The starting design is an antibody Fv, a paired heavy-chain and light-chain variable domain, with no reliably modeled position on its target, a Rieske 2Fe-2S domain-containing protein from Chloroflexota. All structures and binding effects described here are computed predictions, not laboratory measurements.

Target sequence: MISAEIEDSKVVIAHVEGVLYAFDEECTHAGCGLSDGDLDGNIIQCPCHGAEFDIRTGEVTSPPAVEPLKTYQVRVEGDDILIEYEV

Starting design: VH: QVQLVQSGGGVVQPRRSLRLSCAASGFTFSENKMHWVRQAPGKGLEWVAVITWSGSNTYYADSVKGRFTVSRDNSKNTLYLQMNSLRAEDTSVYYCAREFYFENDDYTPNNAFATWGQGTLVTVSS VL: QPVLTQPPSASGSPGQRVTISCSGSSSNIGRYGVNWYQQLPGTAPKLLIYSNNKRPSGVPDRFSGSKSGTSASLAISGLQSEDEAVYYCAALNKKRPTRWVFGGGTKLTVL

Backbone model:
Amino acid sequence: MISAEIEDSKVVIAHVEGVLYAFDEECTHAGCGLSDGDLDGNIIQCPCHGAEFDIRTGEVTSPPAVEPLKTYQVRVEGDDILIEYEV
Amino acid sequence: QVQLVQSGGGVVQPRRSLRLSCAASGFTFSENKMHWVRQAPGKGLEWVAVITWSGSNTYYADSVKGRFTVSRDNSKNTLYLQMNSLRAEDTSVYYCAREFYFENDDYTPNNAFATWGQGTLVTVSS
Amino acid sequence: QPVLTQPPSASGSPGQRVTISCSGSSSNIGRYGVNWYQQLPGTAPKLLIYSNNKRPSGVPDRFSGSKSGTSASLAISGLQSEDEAVYYCAALNKKRPTRWVFGGGTKLTVL
């Protein structure tokens, strides 16, 4: 996982089984950095309190988070990773 | 009372199938991750499978992947384990377990199996 | 595979203090909280300690847990005959943080 800054937001890019996913850096519970967390398949676990999210949809899959994680469309063009970001 | 009541065990031949059930009561079933844990006779505990709140994500121990399927019906407060292509080494007591998040102010994940079913014996024997 | 290592057995006399160790690695105990489960003969496991040192409601305070580095310890003070059981440690692993790993269990005998 790598963290990137896009506009005024930090975004994590994760590579899982040949697919790239992009989601907000900040856990929706306490704002901890998800790039410091751990992945299990499609699940990202926040390093602070253990909130879990499905990186494909942003669905909360374990407490204490209650709000979904924002996700972004990702595509690869040559050597570039492009993230579709709405302003 | 928070309770998990299991059913569906028995003696089966190798390569056959069996479905275990785990009925929940006394808590909001749809707000809990659920697990299966097994214990071979005279052996320790082995984690088997997990299913998320909605059932959108499932994960398995390598020893059962491709043969076992965990599922849930949140309208019936019931967890299932479908066991296909059973082998002698699958002989175990099978427990369902509720993963509970304990609120804390530590910056440490704080989950544990707070509630266990009574266990269901599955014996795979020719 | 990352493994949580426990001694296979432990013993003590009534009234004594017994400790049970659980050795792991930086990827499990070094990163995640340790849980302890008690299994009395013929019964399902019961949660005894969570998050290294915390007791759920109903667990006597003579049961305590601690963690140092990549090792954890369960202590039982004022040992009683009903404490005769198998004790399991459990933790997550950073490679598979949704999947629990159990130690091999420690059979405690009360002499």
């Amino acid at each position: 996982m790598i963290s990137a800054e896009i506009e005024d937001s930090k975004v994590v890019i994760a590579h899982v089984e040949g697919v790239l996913y992009a989601f907000d850096e900040e856990c929706t519970h306490a704002g901890c950095g998800l790039s410091d967390g751990d992945l299990d398949g499609n699940i990202i676990q926040c390093p602070c309190h253990g909130a879990e999210f499905d990186i494909r949809t942003g669905e909360v899959t374990s407490p204490p988070a209650v709000e979904p994680l924002k996700t972004y469309q990702v595509r690869v063009e040559g050597d570039d990773i492009l993230i579709e970001y709405e302003v | 009372q928070v309770q998990l009541v299991q059913s569906g065990g028995g003696v089966v031949q190798p390569r056959r199938s069996l479905r275990l059930s785990c009925a929940a009561s006394g808590f909001t079933f749809s707000e809990n991750k659920m697990h299966w844990v097994r214990q071979a006779p005279g052996k320790g505990l082995e984690w088997v499978a997990v299913i998320t709140w909605s059932g959108s994500n499932t994960y398995y121990a390598d020893s059962v992947k491709g043969r076992f399927t965990v599922s849930r019906d949140n309208s019936k407060n019931t967890l299932y384990l479908q066991m296909n292509s059973l082998r002698a080494e699958d002989t175990s007591v099978y427990y369902c377990a509720r993963e509970f998040y304990f609120e804390n102010d530590d910056y440490t994940p704080n989950n544990a199996f707070a509630t266990w079913g009574q266990g269901t014996l599955v014996t795979v024997s020719s | 595979q990352p493994v949580l290592t426990q001694p296979p057995s432990a013993s003590g006399s009534p009234g004594q203090r017994v400790t049970i160790s659980c050795s792991g690695s930086s990827s499990n105990i070094g990163r995640y909280g340790v849980n302890w489960y008690q299994q009395l003969p013929g019964t399902a496991p019961k949660l005894l300690i969570y998050s290294n040192n915390k007791r759920p409601s109903g667990v006597p305070d003579r049961f305590s847990g601690s963690k140092s580095g990549t090792s954890a310890s369960l202590a039982i003070s004022g040992l009683q005959s009903e404490d005769e059981a198998v004790y399991y440690c459990a933790a997550l692993n950073k490679k598979r943080p949704t999947r629990w790993v159990f130690g091999g269990g420690t059979k405690l005998t009360v002499l």

Residues are numbered sequentially along each chain, not by an antibody scheme. Each step alters the template, the best design so far, and is compared with it.

The first step pairs heavy-chain Trp53Asn, in CDR-H2, with light-chain Pro97Glu, in CDR-L3. Neither original residue has dependable contacts. The model suggests that the pair loosens binding. The variant also lacks a settled position, so contacts cannot explain the loss.

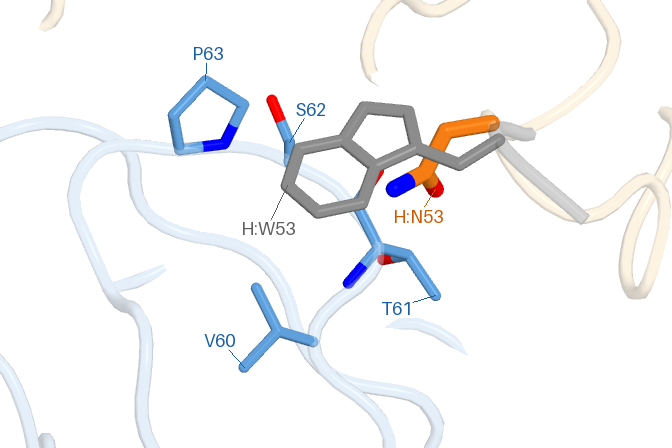
Heavy-chain Trp53Asn near target Val60, Thr61, Ser62 and Pro63, with the old side chain gray, the new one orange and the target's residues blue. Dashes in these pictures mark polar contacts in a single prediction; only those that persist from model to model count as bonds in the text.

Heavy-chain Tyr101Leu replaces a CDR-H3 aromatic residue whose partners are likewise uncertain. The substitution is predicted to compromise affinity. The complex remains too ill-defined to show why.

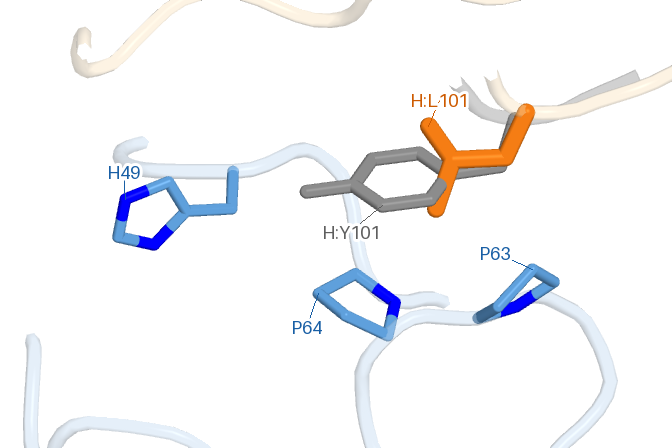
Heavy-chain Tyr101Leu near target His49, Pro63 and Pro64.

Light-chain Pro97Ile exchanges a rigid ring, still without assignable contacts, for a branched hydrocarbon. The computed result is about level with the template. No dependable binding mode emerges, and the starting design stays in place.

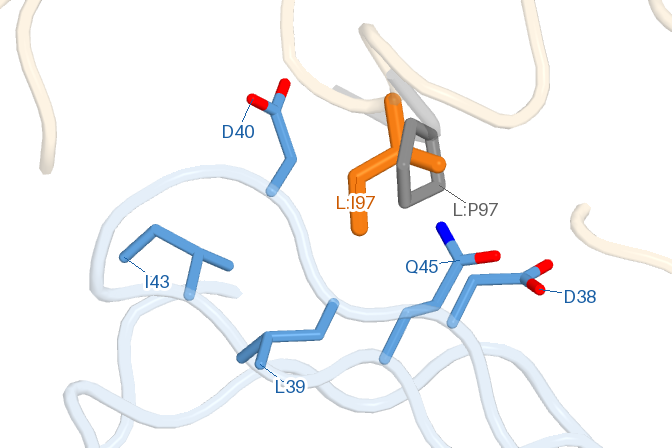
Light-chain Pro97Ile near target Asp38, Leu39, Asp40, Ile43 and Gln45.

Heavy-chain Asn111His changes a CDR-H3 amide with no established partner. The modeled complex suggests that it tightens binding, and the variant becomes the template. The antibody now takes a defined position, with His111 resting against target Gly50 and hydrogen bonding to target Ser62 and the backbone of Pro63. The imidazole probably suits this spot by offering both a flat face for packing and nitrogens for hydrogen bonds.

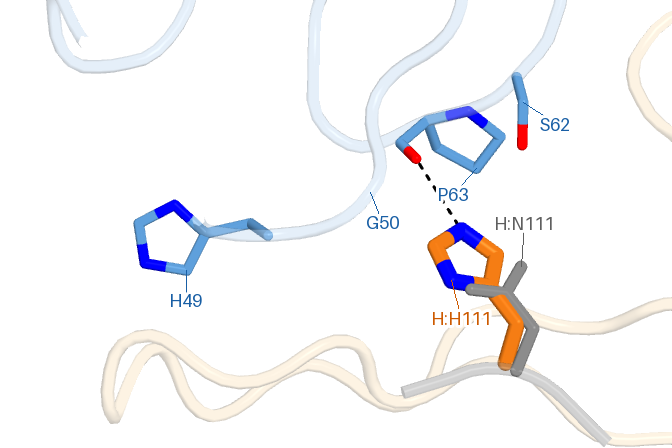
Heavy-chain Asn111His with target His49, Gly50, Ser62 and Pro63.

Heavy-chain Trp53Leu shrinks a side chain that now lies along target Val60, Thr61, Ser62 and Pro63. The substitution is predicted to boost affinity greatly and is carried forward. Leu53 keeps these contacts except for Pro63. Elsewhere, heavy-chain Tyr101 gains packing against target His49, while light-chain Tyr32 loses its packing on target Gln45. A smaller nonpolar group may cover this target loop while letting the rest of the antibody seat better.

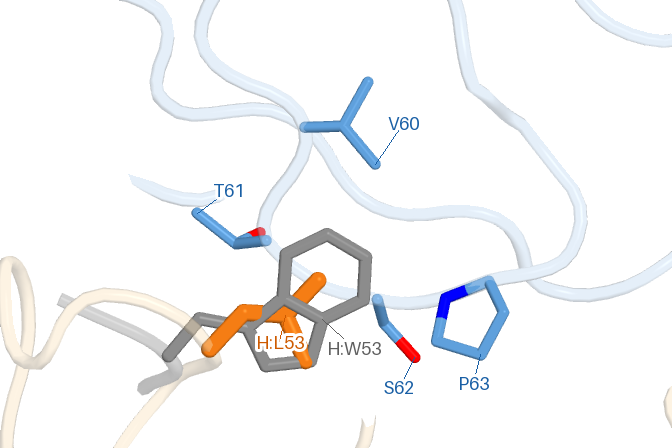
Heavy-chain Trp53Leu with target Val60, Thr61, Ser62 and Pro63.

The next step combines heavy-chain Asn104Gly with light-chain Leu92Pro. The asparagine only grazes target His49, and the leucine is equally marginal against target Gln45. The prediction is an improvement on the template, and both are kept. Neither new residue makes lasting contact with the target. Glycine's flexibility or proline's rigidity might help shape CDR-H3 or CDR-L3, but the contacts give no explanation and neither substitution can be credited alone.

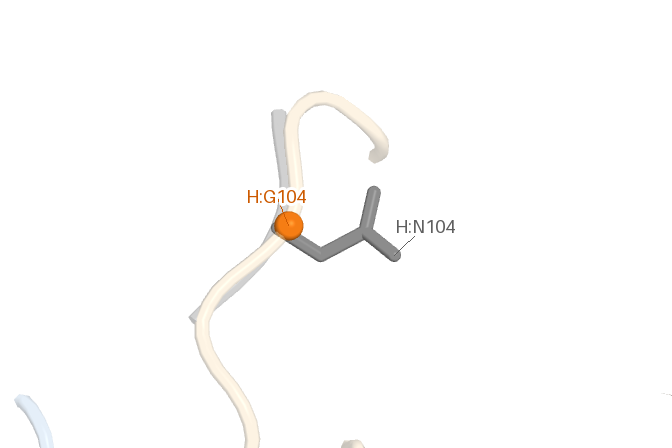
Heavy-chain Asn104Gly, with no target residue close enough to be drawn.

Heavy-chain Ser54Tyr comes with light-chain Pro97Lys. The serine hydrogen bonds to target Glu59; the proline sits against target Asp38, Leu39 and Asp40, with a backbone hydrogen bond to Gln45. The modeled complex suggests that the pair weakens binding. Tyr54 merely packs against Glu59, and Lys97 finds no steady partner despite the acidic neighborhood. Heavy-chain Tyr59 and Pro109 and light-chain Thr98 also lose interactions. Either the lost serine hydrogen bond or a reshaped CDR-L3 could be responsible.

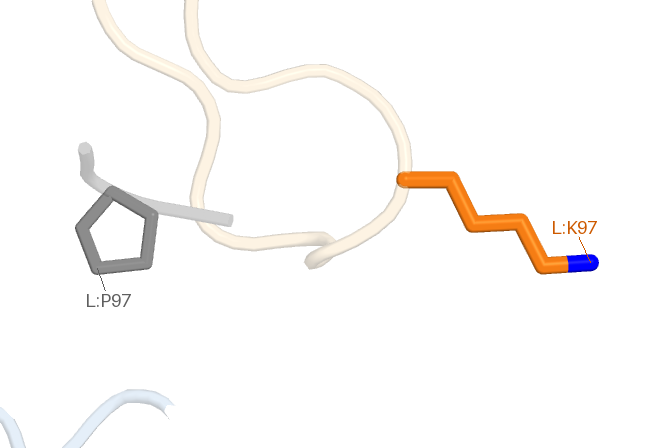
Light-chain Pro97Lys, with the old binder laid onto the new pose and no target residue close enough to be drawn.

Heavy-chain Leu53Pro is joined by light-chain Tyr32Trp, in CDR-L1. The leucine covers target Val60, Thr61 and Ser62, and the tyrosine hydrogen bonds to target Asp38. Together they are predicted to compromise affinity severely. Pro53 reaches only Thr61, and Trp32 packs on target Gln45 in place of the Asp38 bond. Some contacts form elsewhere, but heavy-chain Thr108 loses its backbone pairing with target Cys48 and heavy-chain Tyr101 leaves target His49. Thinner loop coverage and the missing hydroxyl are both plausible causes.

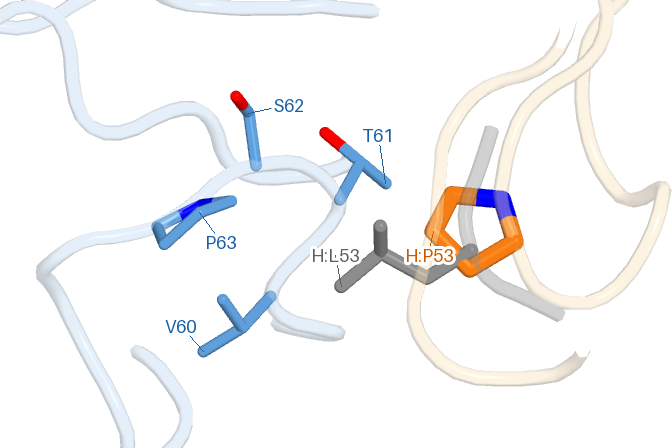
Heavy-chain Leu53Pro with target Val60, Thr61, Ser62 and Pro63.

Heavy-chain Lys33Arg alters a CDR-H1 residue that forms a salt bridge with target Glu52 and leans on Ser62. The computed result is a large regression from the template. Arg33 keeps the salt bridge but loses Ser62, while heavy-chain Tyr59, heavy-chain Pro109 and light-chain Pro97 lose contacts with target Asn42, Cys48 and Leu39, respectively. Positive charge alone appears insufficient: the broader guanidinium group may push neighboring loops out of register.

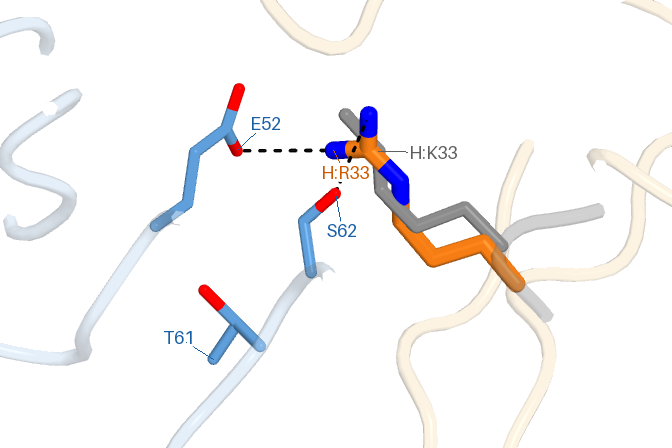
Heavy-chain Lys33Arg with target Glu52, Thr61 and Ser62.

Heavy-chain Ser54Asp and His111Asn are made together. The serine bonds to target Glu59, while the histidine lies on target Gly50 and bonds to the Pro63 backbone. The modeled complex suggests much looser binding. Asp54 has no steady contact, heavy-chain Ser56 also lets go of Glu59, and Asn111 only brushes target His49 and Ser62. Repulsion between Asp54 and Glu59 is plausible, and the earlier gain from histidine implicates its removal too, though their shares cannot be separated.

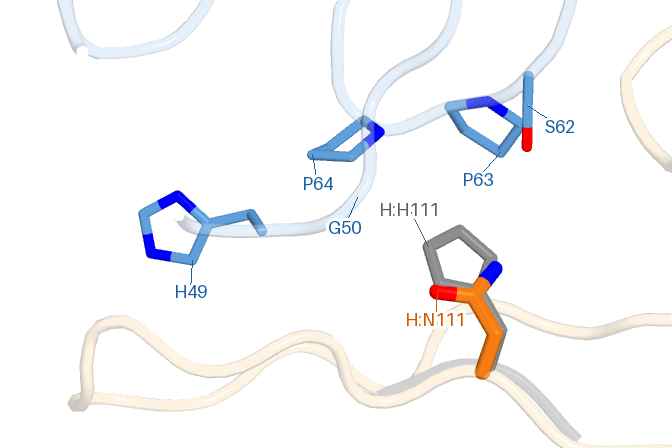
Heavy-chain His111Asn with target His49, Gly50, Ser62, Pro63 and Pro64.

Heavy-chain Tyr101Met replaces a ring that now spans target His49, Pro63 and Pro64. The substitution is predicted to reduce affinity. Met101 retains the prolines but loses His49. Since leucine also fared worse here, a broad aromatic ring seems better suited to bridging these target loops.

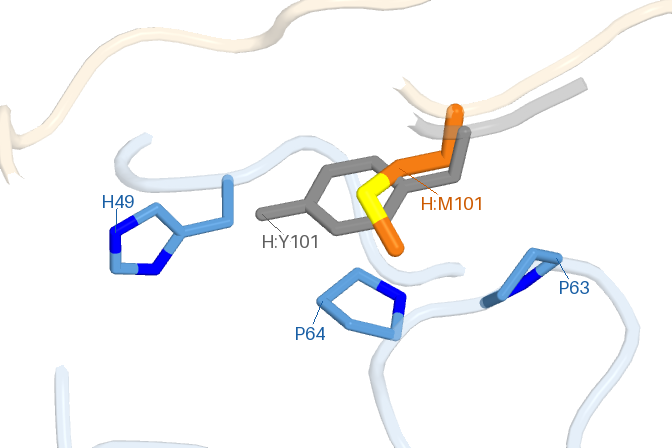
Heavy-chain Tyr101Met with target His49, Pro63 and Pro64.

Heavy-chain Leu53Phe puts a ring where leucine meets target Val60, Thr61 and Ser62. The prediction is a regression from the template. Phe53 adds target Pro63, as tryptophan did, and heavy-chain Ser56 gains a backbone hydrogen bond to target Arg56. However, heavy-chain Tyr101 and Pro109 lose their packing on target His49 and Cys48, respectively. Aromatic bulk here may gain local contact at the expense of CDR-H3.

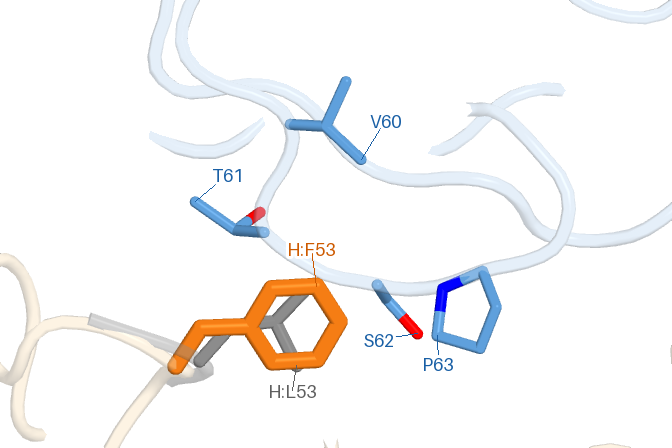
Heavy-chain Leu53Phe with target Val60, Thr61, Ser62 and Pro63.

Heavy-chain Leu53Ile moves the branch point of the same side chain, which rests on target Val60, Thr61 and Ser62. The modeled complex suggests essentially unchanged binding, so leucine stays. Ile53 packs on Val60 and Thr61 and forms a backbone hydrogen bond with the latter, perhaps offsetting the loss of Ser62 and of heavy-chain Tyr101's contact with target Pro63. Either medium-sized aliphatic residue seems to fit.

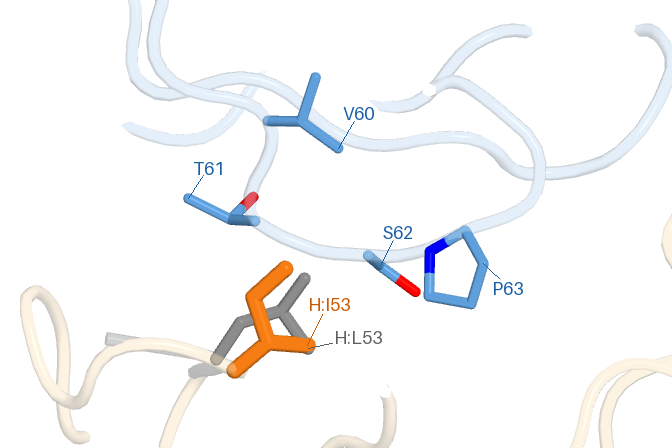
Heavy-chain Leu53Ile with target Val60, Thr61, Ser62 and Pro63.

Light-chain Tyr32Lys and Thr98Lys add positive charge. The tyrosine bonds to target Asp38; the threonine bonds to target Asp40 through both backbone and side chain, and packs against Asp40, Ile43 and Glu52. The pair is predicted to lower affinity sharply. Lys32 forms a salt bridge with Asp38 and a hydrogen bond to target Gln45, and Lys98 forms a salt bridge with Glu52. Yet the side-chain bond to Asp40 disappears, light-chain Pro97 loses target Leu39 and Gln45, and heavy-chain Tyr59 loses target Asn42. The new ion pairs apparently fail to repay the disturbed fit.

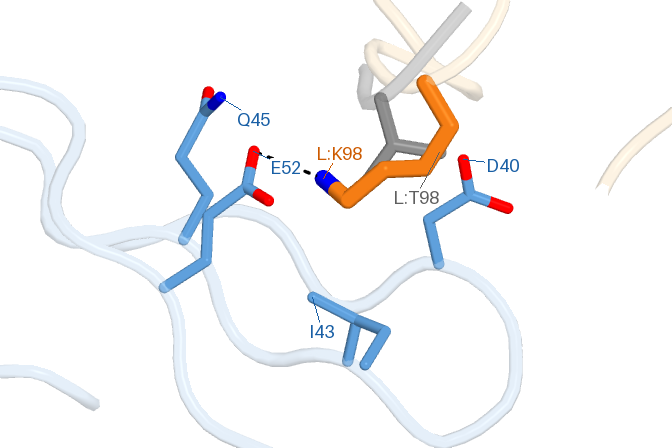
Light-chain Thr98Lys with target Asp40, Ile43, Gln45 and Glu52.

Heavy-chain Lys33Asp reverses the charge of the residue that pairs with target Glu52 and touches Ser62. The computed result falls far below the template. The antibody no longer has a dependable position, probably because a salt bridge gives way to repulsion between carboxylates.

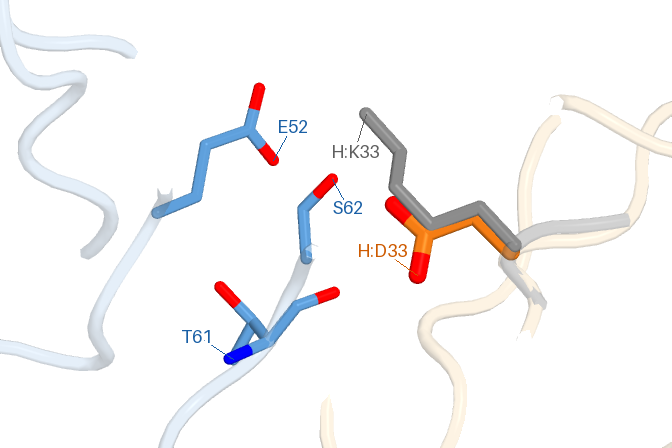
Heavy-chain Lys33Asp, with the variant laid onto the earlier design's pose, near target Glu52, Thr61 and Ser62.

The best design carries heavy-chain Trp53Leu, Asn104Gly and Asn111His with light-chain Leu92Pro. It is predicted to bind far better than the start, with moderate confidence in its interface.

Final design: VH: QVQLVQSGGGVVQPRRSLRLSCAASGFTFSENKMHWVRQAPGKGLEWVAVITLSGSNTYYADSVKGRFTVSRDNSKNTLYLQMNSLRAEDTSVYYCAREFYFEGDDYTPNHAFATWGQGTLVTVSS VL: QPVLTQPPSASGSPGQRVTISCSGSSSNIGRYGVNWYQQLPGTAPKLLIYSNNKRPSGVPDRFSGSKSGTSASLAISGLQSEDEAVYYCAAPNKKRPTRWVFGGGTKLTVL

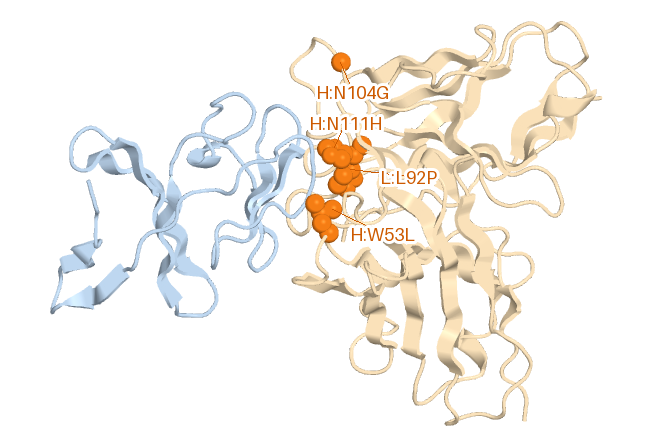
The whole final complex, with the target pale blue, the binder pale orange and side chains that differ from the start as orange spheres.

For this target, the predictions favor heavy-chain lysine at 33 opposite target Glu52, leucine or isoleucine at 53 against target Val60 and Thr61, tyrosine at 101 across target His49, Pro63 and Pro64, and histidine at 111 on target Gly50. Heavy-chain Tyr107, Thr108 and Pro109, never varied, hold the target loop around Cys48.

The target's other acidic groups are met by hydroxyls and arginines: heavy-chain Ser54 and Ser56 at Glu59, light-chain Arg31 and Tyr32 at Asp38, and light-chain Thr98 and Arg99 at Asp40, beside the packing of light-chain Pro97. Support for keeping these residues comes only from paired substitutions or modeled contacts.

The predictions disfavor aromatic bulk at heavy-chain 53, aliphatic replacements at 101, and arginine or aspartate at 33. Paired substitutions also caution against adding light-chain lysines simply because the target is acidic. A new contact appears worthwhile only when the neighboring loops keep their fit.